# Mutating a nanobody against a glutaredoxin

The target was a glutaredoxin from Spirochaetota: MWGKKTKQPQGSPLESIPFTTVEGHQATQPLTVFALSTCGFCRRAITFLNDSGVAYRYVYMDKLDKPSQDAVRAYVKQTFHTMLSYPFLCIGEDDYLTGFIRASWEKELGNG

The starting binder was a nanobody of 123 residues: QVQLVESGGGLVQAGGSLRLSCAASGRAFSPLTMAWFRQAPGKEREFVAAVNKDGNTNYADSVKGRFTISRDNAKNTVFLQMNSLKPEDTAVYYCAATFDDYGIINPEMYNYWGQGTQVTVSS

In silico complex, binder last:
């Protein structure tokens, strides 16, 4: 559409997801983490973000009902063109990281 | 990033054998849990076998005793030796990798995937 690019209604797919919000300094883009509560690298990623002091939100997928899990999987596929894998860090709707590799997460989030 | 490339798939008669290989490359390669998954037409991707950084293995019940996963850390390569093949083993076989050794049968625990190699077992 040449004259108008309306904001995507992307909030609607995740609107019912019970994210936990962690307060902190605003990153360049909003940060969202999809994780499993029993996943070791997910816990390391969340600890890293907490230690960084950045604001973000997260949810444990294993604590969601199936319709909510399916909504998140569809959102990840539609927005980032990839299959959900853990931990999954959304960087706005423009980019993502998956798997916790400390250096990669430091590099991607450390440039302001 | 880790890049994974499978090879060794093909057509084989029931009762035959194949050996699949998966070469891992990339600057972030460190001891990974490596696994094989497979996907038959119309079915979900299913776990076949995994080997962690310490050499511990896990197998799906349907392949125990017939398939052997192994790794060569010097060559950054994982193998799947498939013996006594059956028509129901026909699938695209995928190499996968993760840094975690929890939940290894769940494909969503794997962050890196190959393109897949076709294995066809004829009657």
């Amino acid at each position: 559409m040449w004259g108008k690019k309306t904001k995507q209604p992307q909030g609607s797919p995740l609107e019912s997801i019970p994210f936990t919000t962690v307060e902190g300094h605003q990153a360049t883009q909003p940060l969202t983490v999809f994780a499993l509560s029993t996943c070791g690298f997910c816990r390391r990623a969340i600890t890293f973000l907490n230690d960084s002091g950045v604001a973000y939100r997260y949810v444990y997928m294993d604590k969601l009902d199936k319709p909510s899990q399916d909504a998140v999987r569809a959102y990840v596929k539609q927005t980032f063109h990839t299959m959900l894998s853990y931990p999954f860090l959304c960087i706005g709707e423009d980019d993502y990281l998956t798997g916790f590799i400390r250096a990669s997460w430091e590099k991607e989030l450390g440039n302001g | 990033q880790v890049q994974l490339v499978e090879s060794g798939g093909g057509l084989v008669q029931a009762g035959g054998s194949l050996r699949l290989s998966c070469a891992a490359s990339g600057r972030a390669f460190s001891p990974l849990t490596m696994a094989w998954f497979r996907q038959a037409p119309g079915k979900e991707r299913e776990f076949v076998a995994a080997v962690n950084k310490d050499g511990n293995t896990n197998y799906a019940d349907s392949v125990k005793g017939r398939f052997t996963i192994s790794r060569d850390n010097a060559k950054n390569t994982v193998f799947l030796q498939m013996n006594s093949l059956k028509p129901e083993d026909t699938a695209v076989y995928y190499c996968a990798a993760t840094f975690d050794d929890y939940g290894i049968i769940n494909p969503e625990m794997y962050n890196y995937w190959g393109q897949g190699t076709q294995v066809t077992v004829s009657s």

The target site comprised helical residues G40, F41 and R73, strand residue T98, and loop residues including T38, C39, M83 to P87 and G99 to I101. The nanobody met it mainly through CDR3, while framework residue W113 rested on target M83.

Numbering runs sequentially along each chain and follows no antibody scheme. All structures and binding effects here are computed estimates that only experiments could confirm.

## F99I+E108L

This CDR3 candidate was predicted to be highly damaging. Binder F99 had leaned on target F41 and I101, while E108 formed a salt bridge with target R73 and hydrogen bonds with Y86. Leucine cannot pair with a charge, which may explain why no reliable complex emerged, though either mutation could have been responsible.

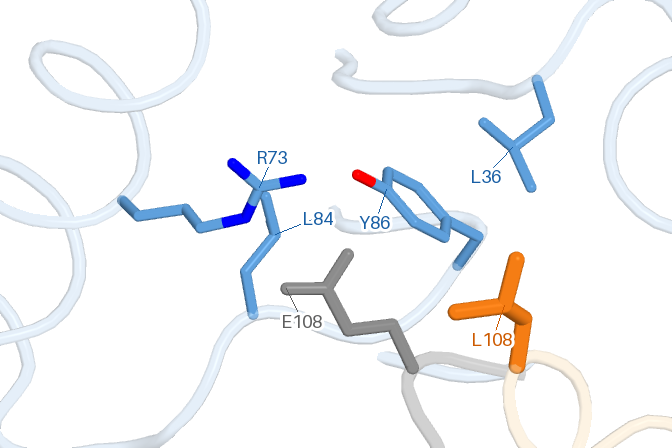
E108L is shown near target L36, R73, L84 and Y86, with the old side chain gray, the new one orange and the target's residues blue. Throughout, dashed lines are the polar contacts of just the one model drawn; the text follows the consensus of the predictions, so the two can differ.

## N111S

N111S ranked far worse than the starting design. This CDR3 asparagine had hydrogen-bonded to target S85, T98 and the Y86 backbone, and lay against T98 and G99. Serine is polar but probably too short to span these partners, and the model could not place the binder with certainty.

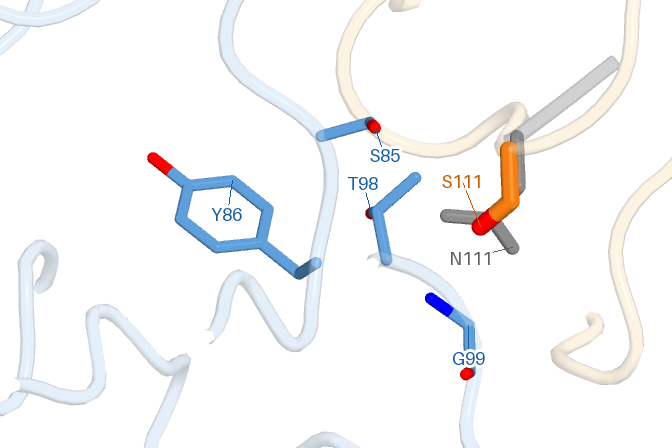
N111S is shown with target S85, Y86, T98 and G99.

## Y112W

Y112W outperformed the start by a wide margin in silico and became the best design so far. The CDR3 tyrosine had only grazed target T98 and I101, whereas tryptophan settled against G99 and I101. Its broader ring plausibly covered the surface left open by glycine's lack of a side chain. The gain came even though binder D100 lost its hydrogen bonds to the backbone of target G40 and F41.

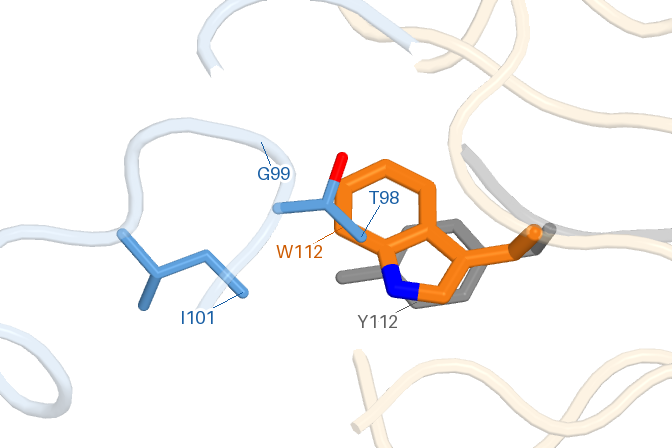
Y112W is shown beside target T98, G99 and I101.

## F99W+Y110R

By the model, this candidate was far less likely to bind than the Y112W design, and its position was unresolved. Tryptophan may have crowded the space binder F99 occupied by target F41 and I101. Arginine also added charge to CDR3 where Y110 had skimmed target S85, so the cause remained ambiguous.

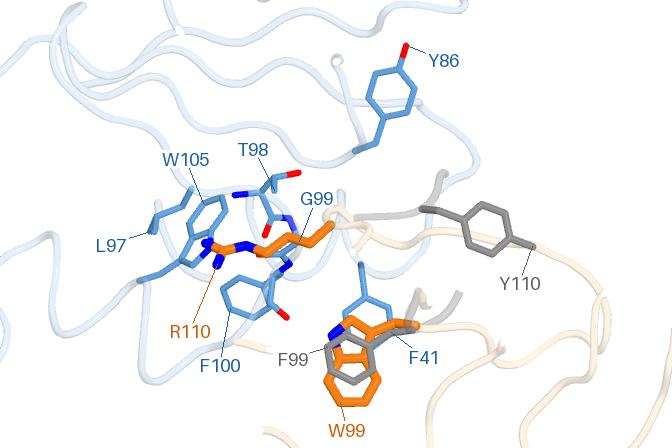
F99W+Y110R is laid onto the earlier design's pose, near target residues including F41, Y86, T98 and F100.

## Y102G

Y102G was predicted to be tolerated, leaving the best design so far unchanged. The CDR3 tyrosine had rested on target T38 and hydrogen-bonded to it, while glycine kept no stable contact. Losing the entire side chain mattered little, suggesting that this interaction was dispensable.

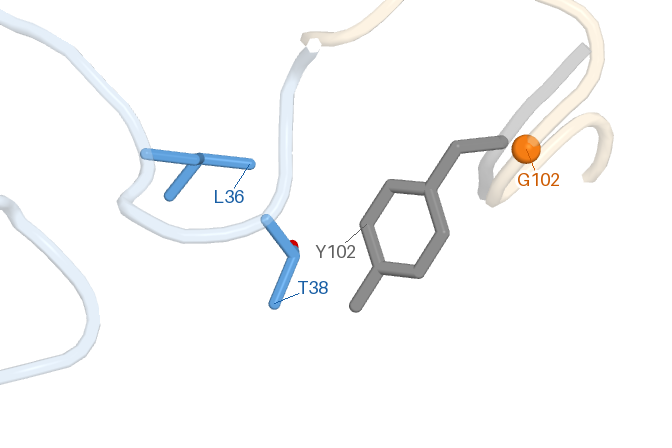
Y102G is shown near target L36 and T38.

## P107F

This candidate ranked about level with the best design so far and was not kept. In CDR3, proline had scarcely reached target M83, and phenylalanine lay against it. Aromatic rings often suit methionine, but the added contact brought no predicted gain.

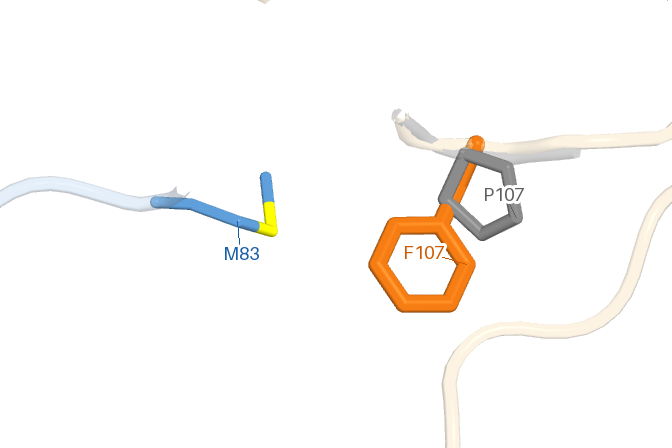
P107F is shown next to target M83.

## R27Y+P107L

R27Y+P107L was predicted to be advantageous and joined Y112W in the best design so far. In CDR1, tyrosine contacted target I101 as arginine had, perhaps offering that nonpolar residue a better partner. Leucine, like proline, only brushed target M83, and binder Y102 lost its hydrogen bond to target T38. Neither mutation was tested alone, so the credit could not be divided.

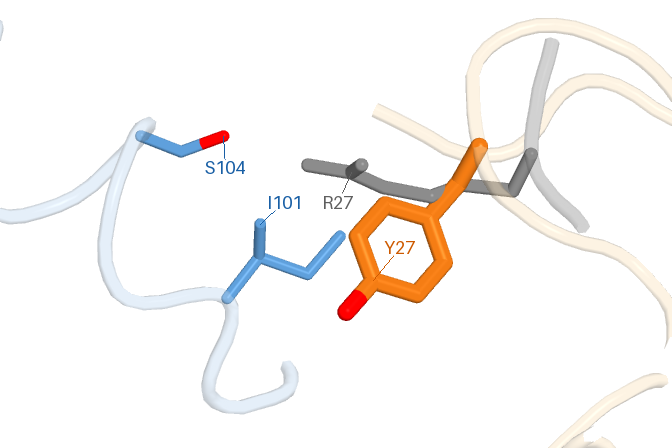
R27Y is shown near target I101 and S104.

## W112S

W112S was expected to hurt severely, and it yielded no dependable binding mode. Serine removed the ring that had covered target G99 and I101. Together with the earlier gain over tyrosine, this suggested that the patch favored a broad aromatic surface.

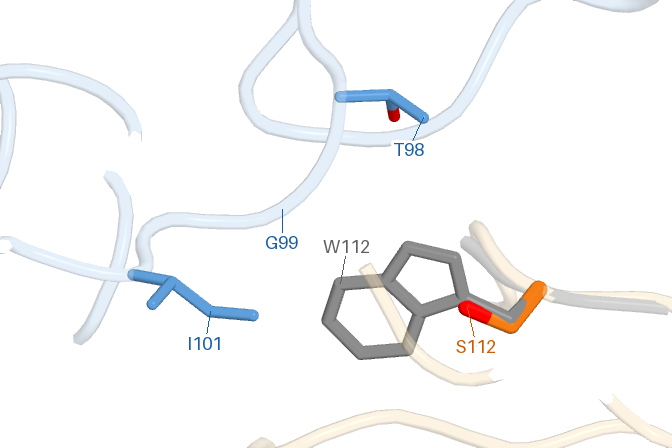
W112S is laid onto the earlier design's pose beside target T98, G99 and I101.

## Y110H

Y110H underperformed the best design so far in silico. Both tyrosine and histidine made only glancing contact with target S85, so the contacts did not explain the decline.

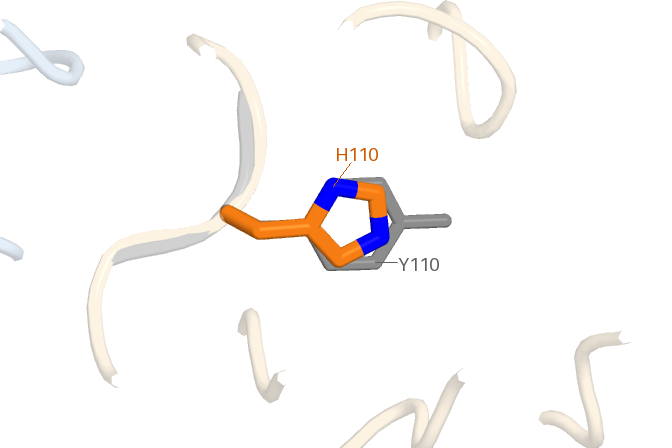
Y110H is shown with no target residue close enough to be drawn.

## F99L

F99L ranked better and was carried forward with R27Y, P107L and Y112W. Leucine kept the contact with target F41 but gave up I101, and binder D100 regained its hydrogen bond to the F41 backbone. The smaller hydrophobic side chain may have let this stretch of CDR3 sit more comfortably against the helix.

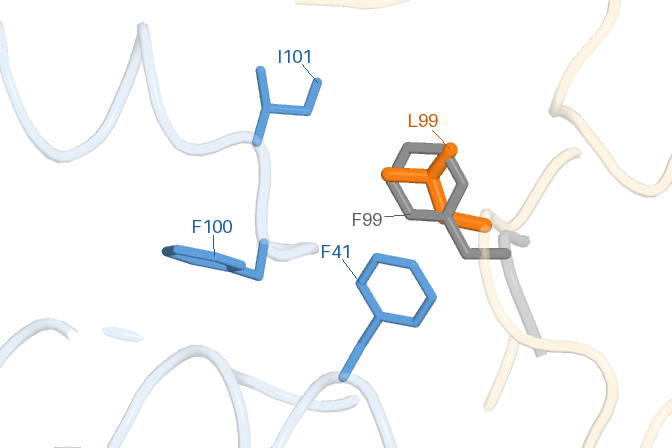
F99L is shown with target F41, F100 and I101.

## N111L

The model judged N111L much less likely to bind than the best design so far and found no convincing placement. Leucine is close to asparagine in size, but its side chain cannot hydrogen-bond to target S85, T98 or the Y86 backbone. With the serine result, this implied that both reach and polarity mattered.

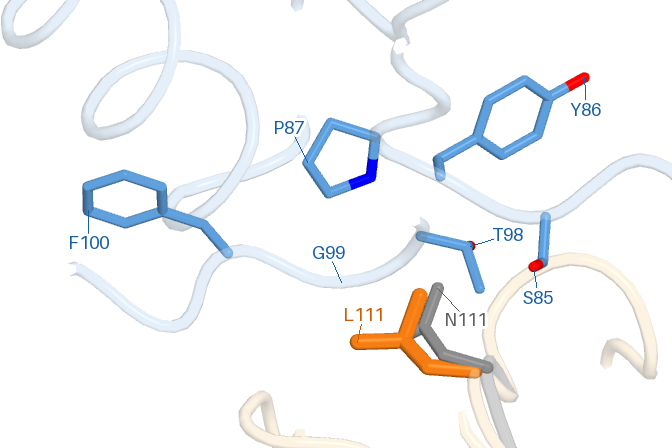
N111L is laid onto the earlier design's pose among target residues including S85, Y86, T98 and G99.

## W112R

W112R was predicted to be very damaging. Arginine is large, but its flexible, charged side chain was probably a poor replacement for a flat ring over target G99 and I101. As with serine, the modelled complex was too uncertain to interpret.

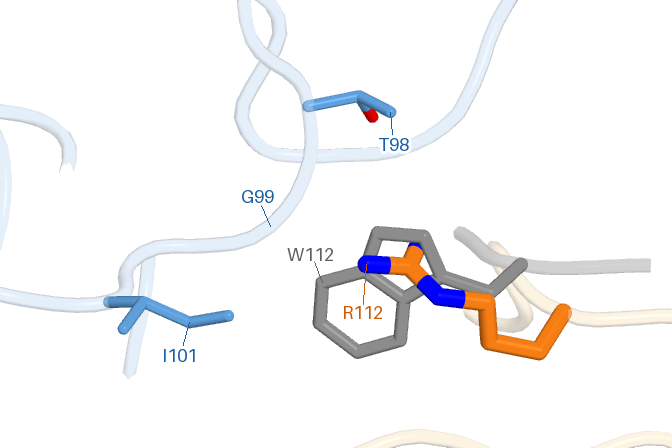
W112R is shown near target T98, G99 and I101.

## L99I+N111P

This pair fell far behind in silico. Isoleucine still met target F41, proline still lay against target T98 and G99, and binder W112 gained a hydrogen bond to the T98 backbone. However, all the hydrogen bonds of binder N111 disappeared. That loss fitted the other results at position 111, although isoleucine may also have contributed.

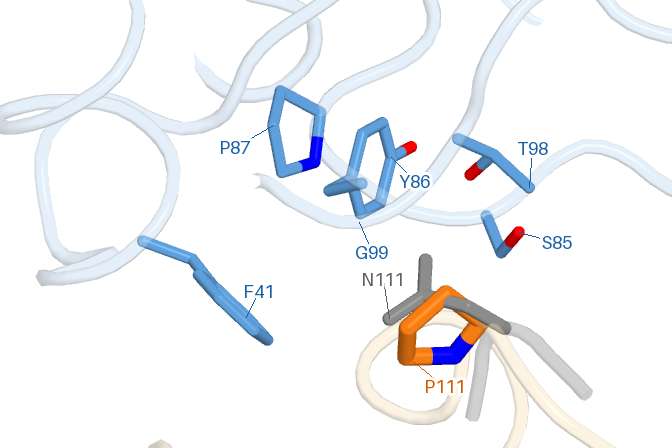
N111P is shown among target residues including S85, Y86, T98 and G99.

## E108T

E108T ranked far worse, with no trustworthy arrangement of the chains. Glutamate had contacted target R73, L84 and Y86, forming a salt bridge to R73 and hydrogen bonds to Y86, including a backbone-to-backbone link. Short, uncharged threonine presumably could not replace the bridge. This single mutation showed how strongly the prediction depended on E108.

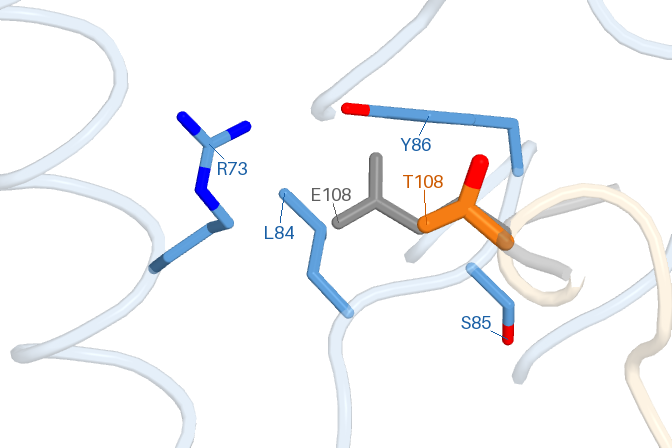
E108T is shown with target R73, L84, S85 and Y86.

## L107N+E108I

Combining these mutations was expected to hurt greatly, and the binder's location became uncertain. Binder L107, which by then rested on target M83, turned polar, while isoleucine removed the charge facing target R73. Losing glutamate may have been enough, given E108T, but asparagine's effect was not isolated.

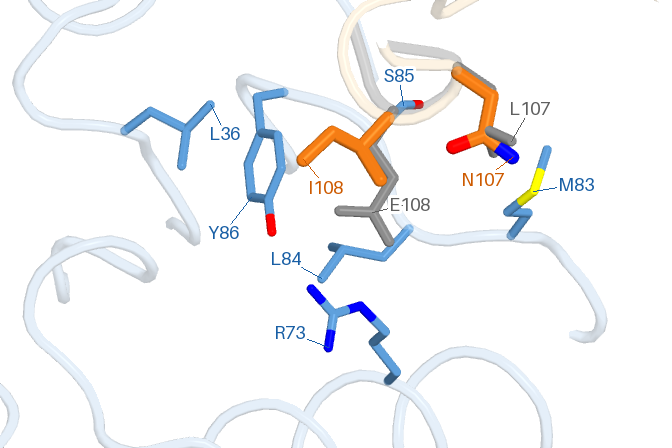
L107N+E108I is shown near target residues including R73, M83, L84 and Y86.

## L99V+D100V

This candidate underperformed badly in silico. Both valines touched target F41, but the hydrogen bond from binder D100 to its backbone was gone. Binder Y102 left target T38 and bonded to the G40 backbone, while binder M109 lost target C39. Adjacent β-branched residues may have reshaped CDR3, though their effects could not be separated.

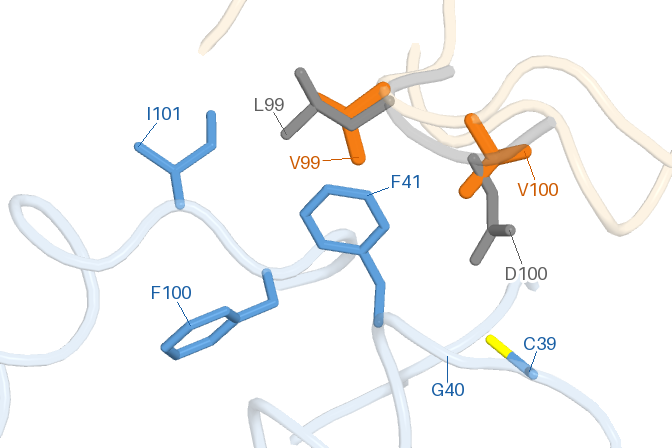
L99V+D100V is shown near target C39, G40, F41, F100 and I101.

## D100K

D100K was predicted to be strongly damaging. Aspartate can accept hydrogen bonds from backbone amides, which probably suited it to the helix at target F41. The longer, positive lysine bonded to the target Y86 backbone instead.

Binder Q1 and W112 gained hydrogen bonds to the target T98 backbone. Meanwhile, binder Y102 lost target T38, L107 lost M83, and E108 lost its backbone link to Y86. The interface appeared to have shifted, and the new bonds did not compensate.

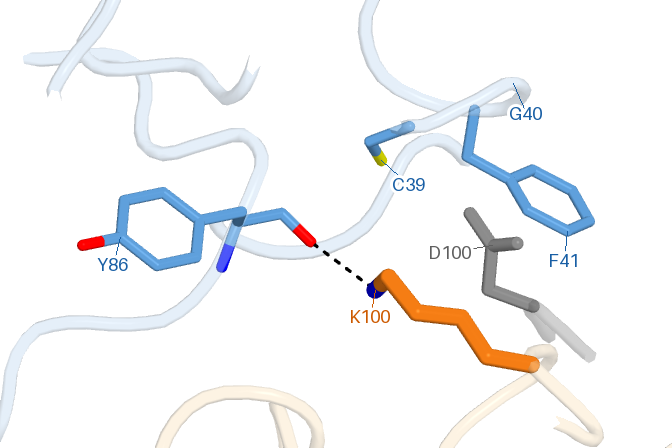
D100K is shown with target C39, G40, F41 and Y86.

## M109F

M109F ranked far below the best design so far. The CDR3 methionine had nestled against target C39, whereas phenylalanine contacted L36 instead. A rigid ring probably could not fit where the flexible chain had, despite both being hydrophobic.

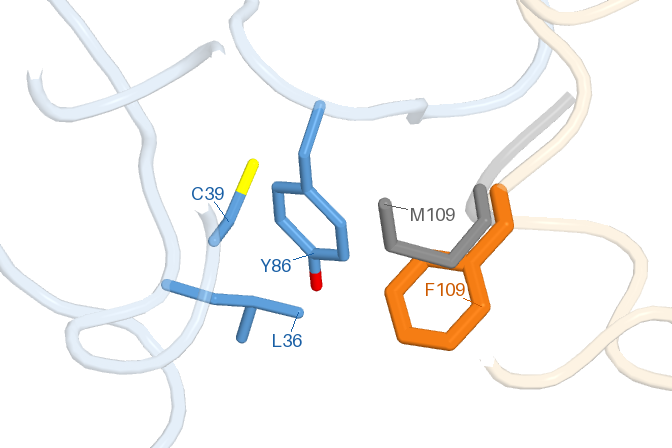
M109F is shown near target L36, C39 and Y86.

## R27Y+F99L+P107L+Y112W

The best design overall carried these four mutations and ranked far above the start, with a confidently predicted interface.

Its sequence was: QVQLVESGGGLVQAGGSLRLSCAASGYAFSPLTMAWFRQAPGKEREFVAAVNKDGNTNYADSVKGRFTISRDNAKNTVFLQMNSLKPEDTAVYYCAATLDDYGIINLEMYNWWGQGTQVTVSS

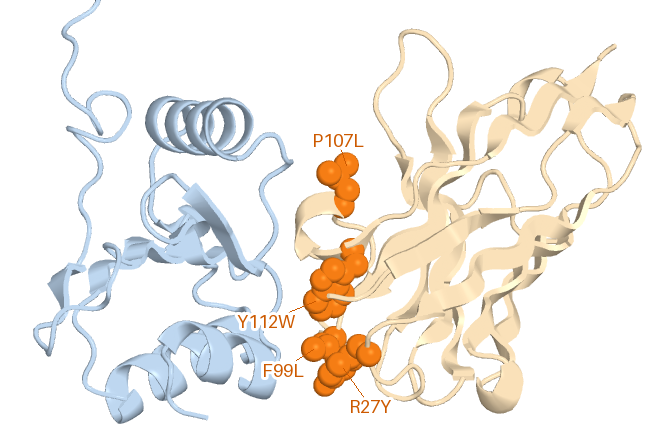
The whole final complex is shown with the target pale blue, the binder pale orange and the side chains that differ from the start as orange spheres.

## What this target wants from a binder

The predictions favored a polar core in CDR3. Binder position 108 called for glutamate, pairing with target R73 and bonding to Y86. Position 111 called for asparagine, linking target S85, Y86 and T98, and position 100 for aspartate beside the target F41 backbone.

Around that core, they favored well-fitted hydrophobic side chains: tryptophan at binder 112 over target G99 and I101, leucine at 99 against target F41, and methionine at 109 against target C39. Binder Y27 and L107, facing target I101 and M83, were supported only as a pair. Position 102 tolerated glycine and 107 tolerated phenylalanine, while tyrosine was preferred to histidine at 110.

The changes to avoid, by these predictions, were removing the charge at binder 108, shortening or losing the polar side chain at 111, reversing the charge at 100, placing a small or charged residue at 112, and putting a bulky ring at 109.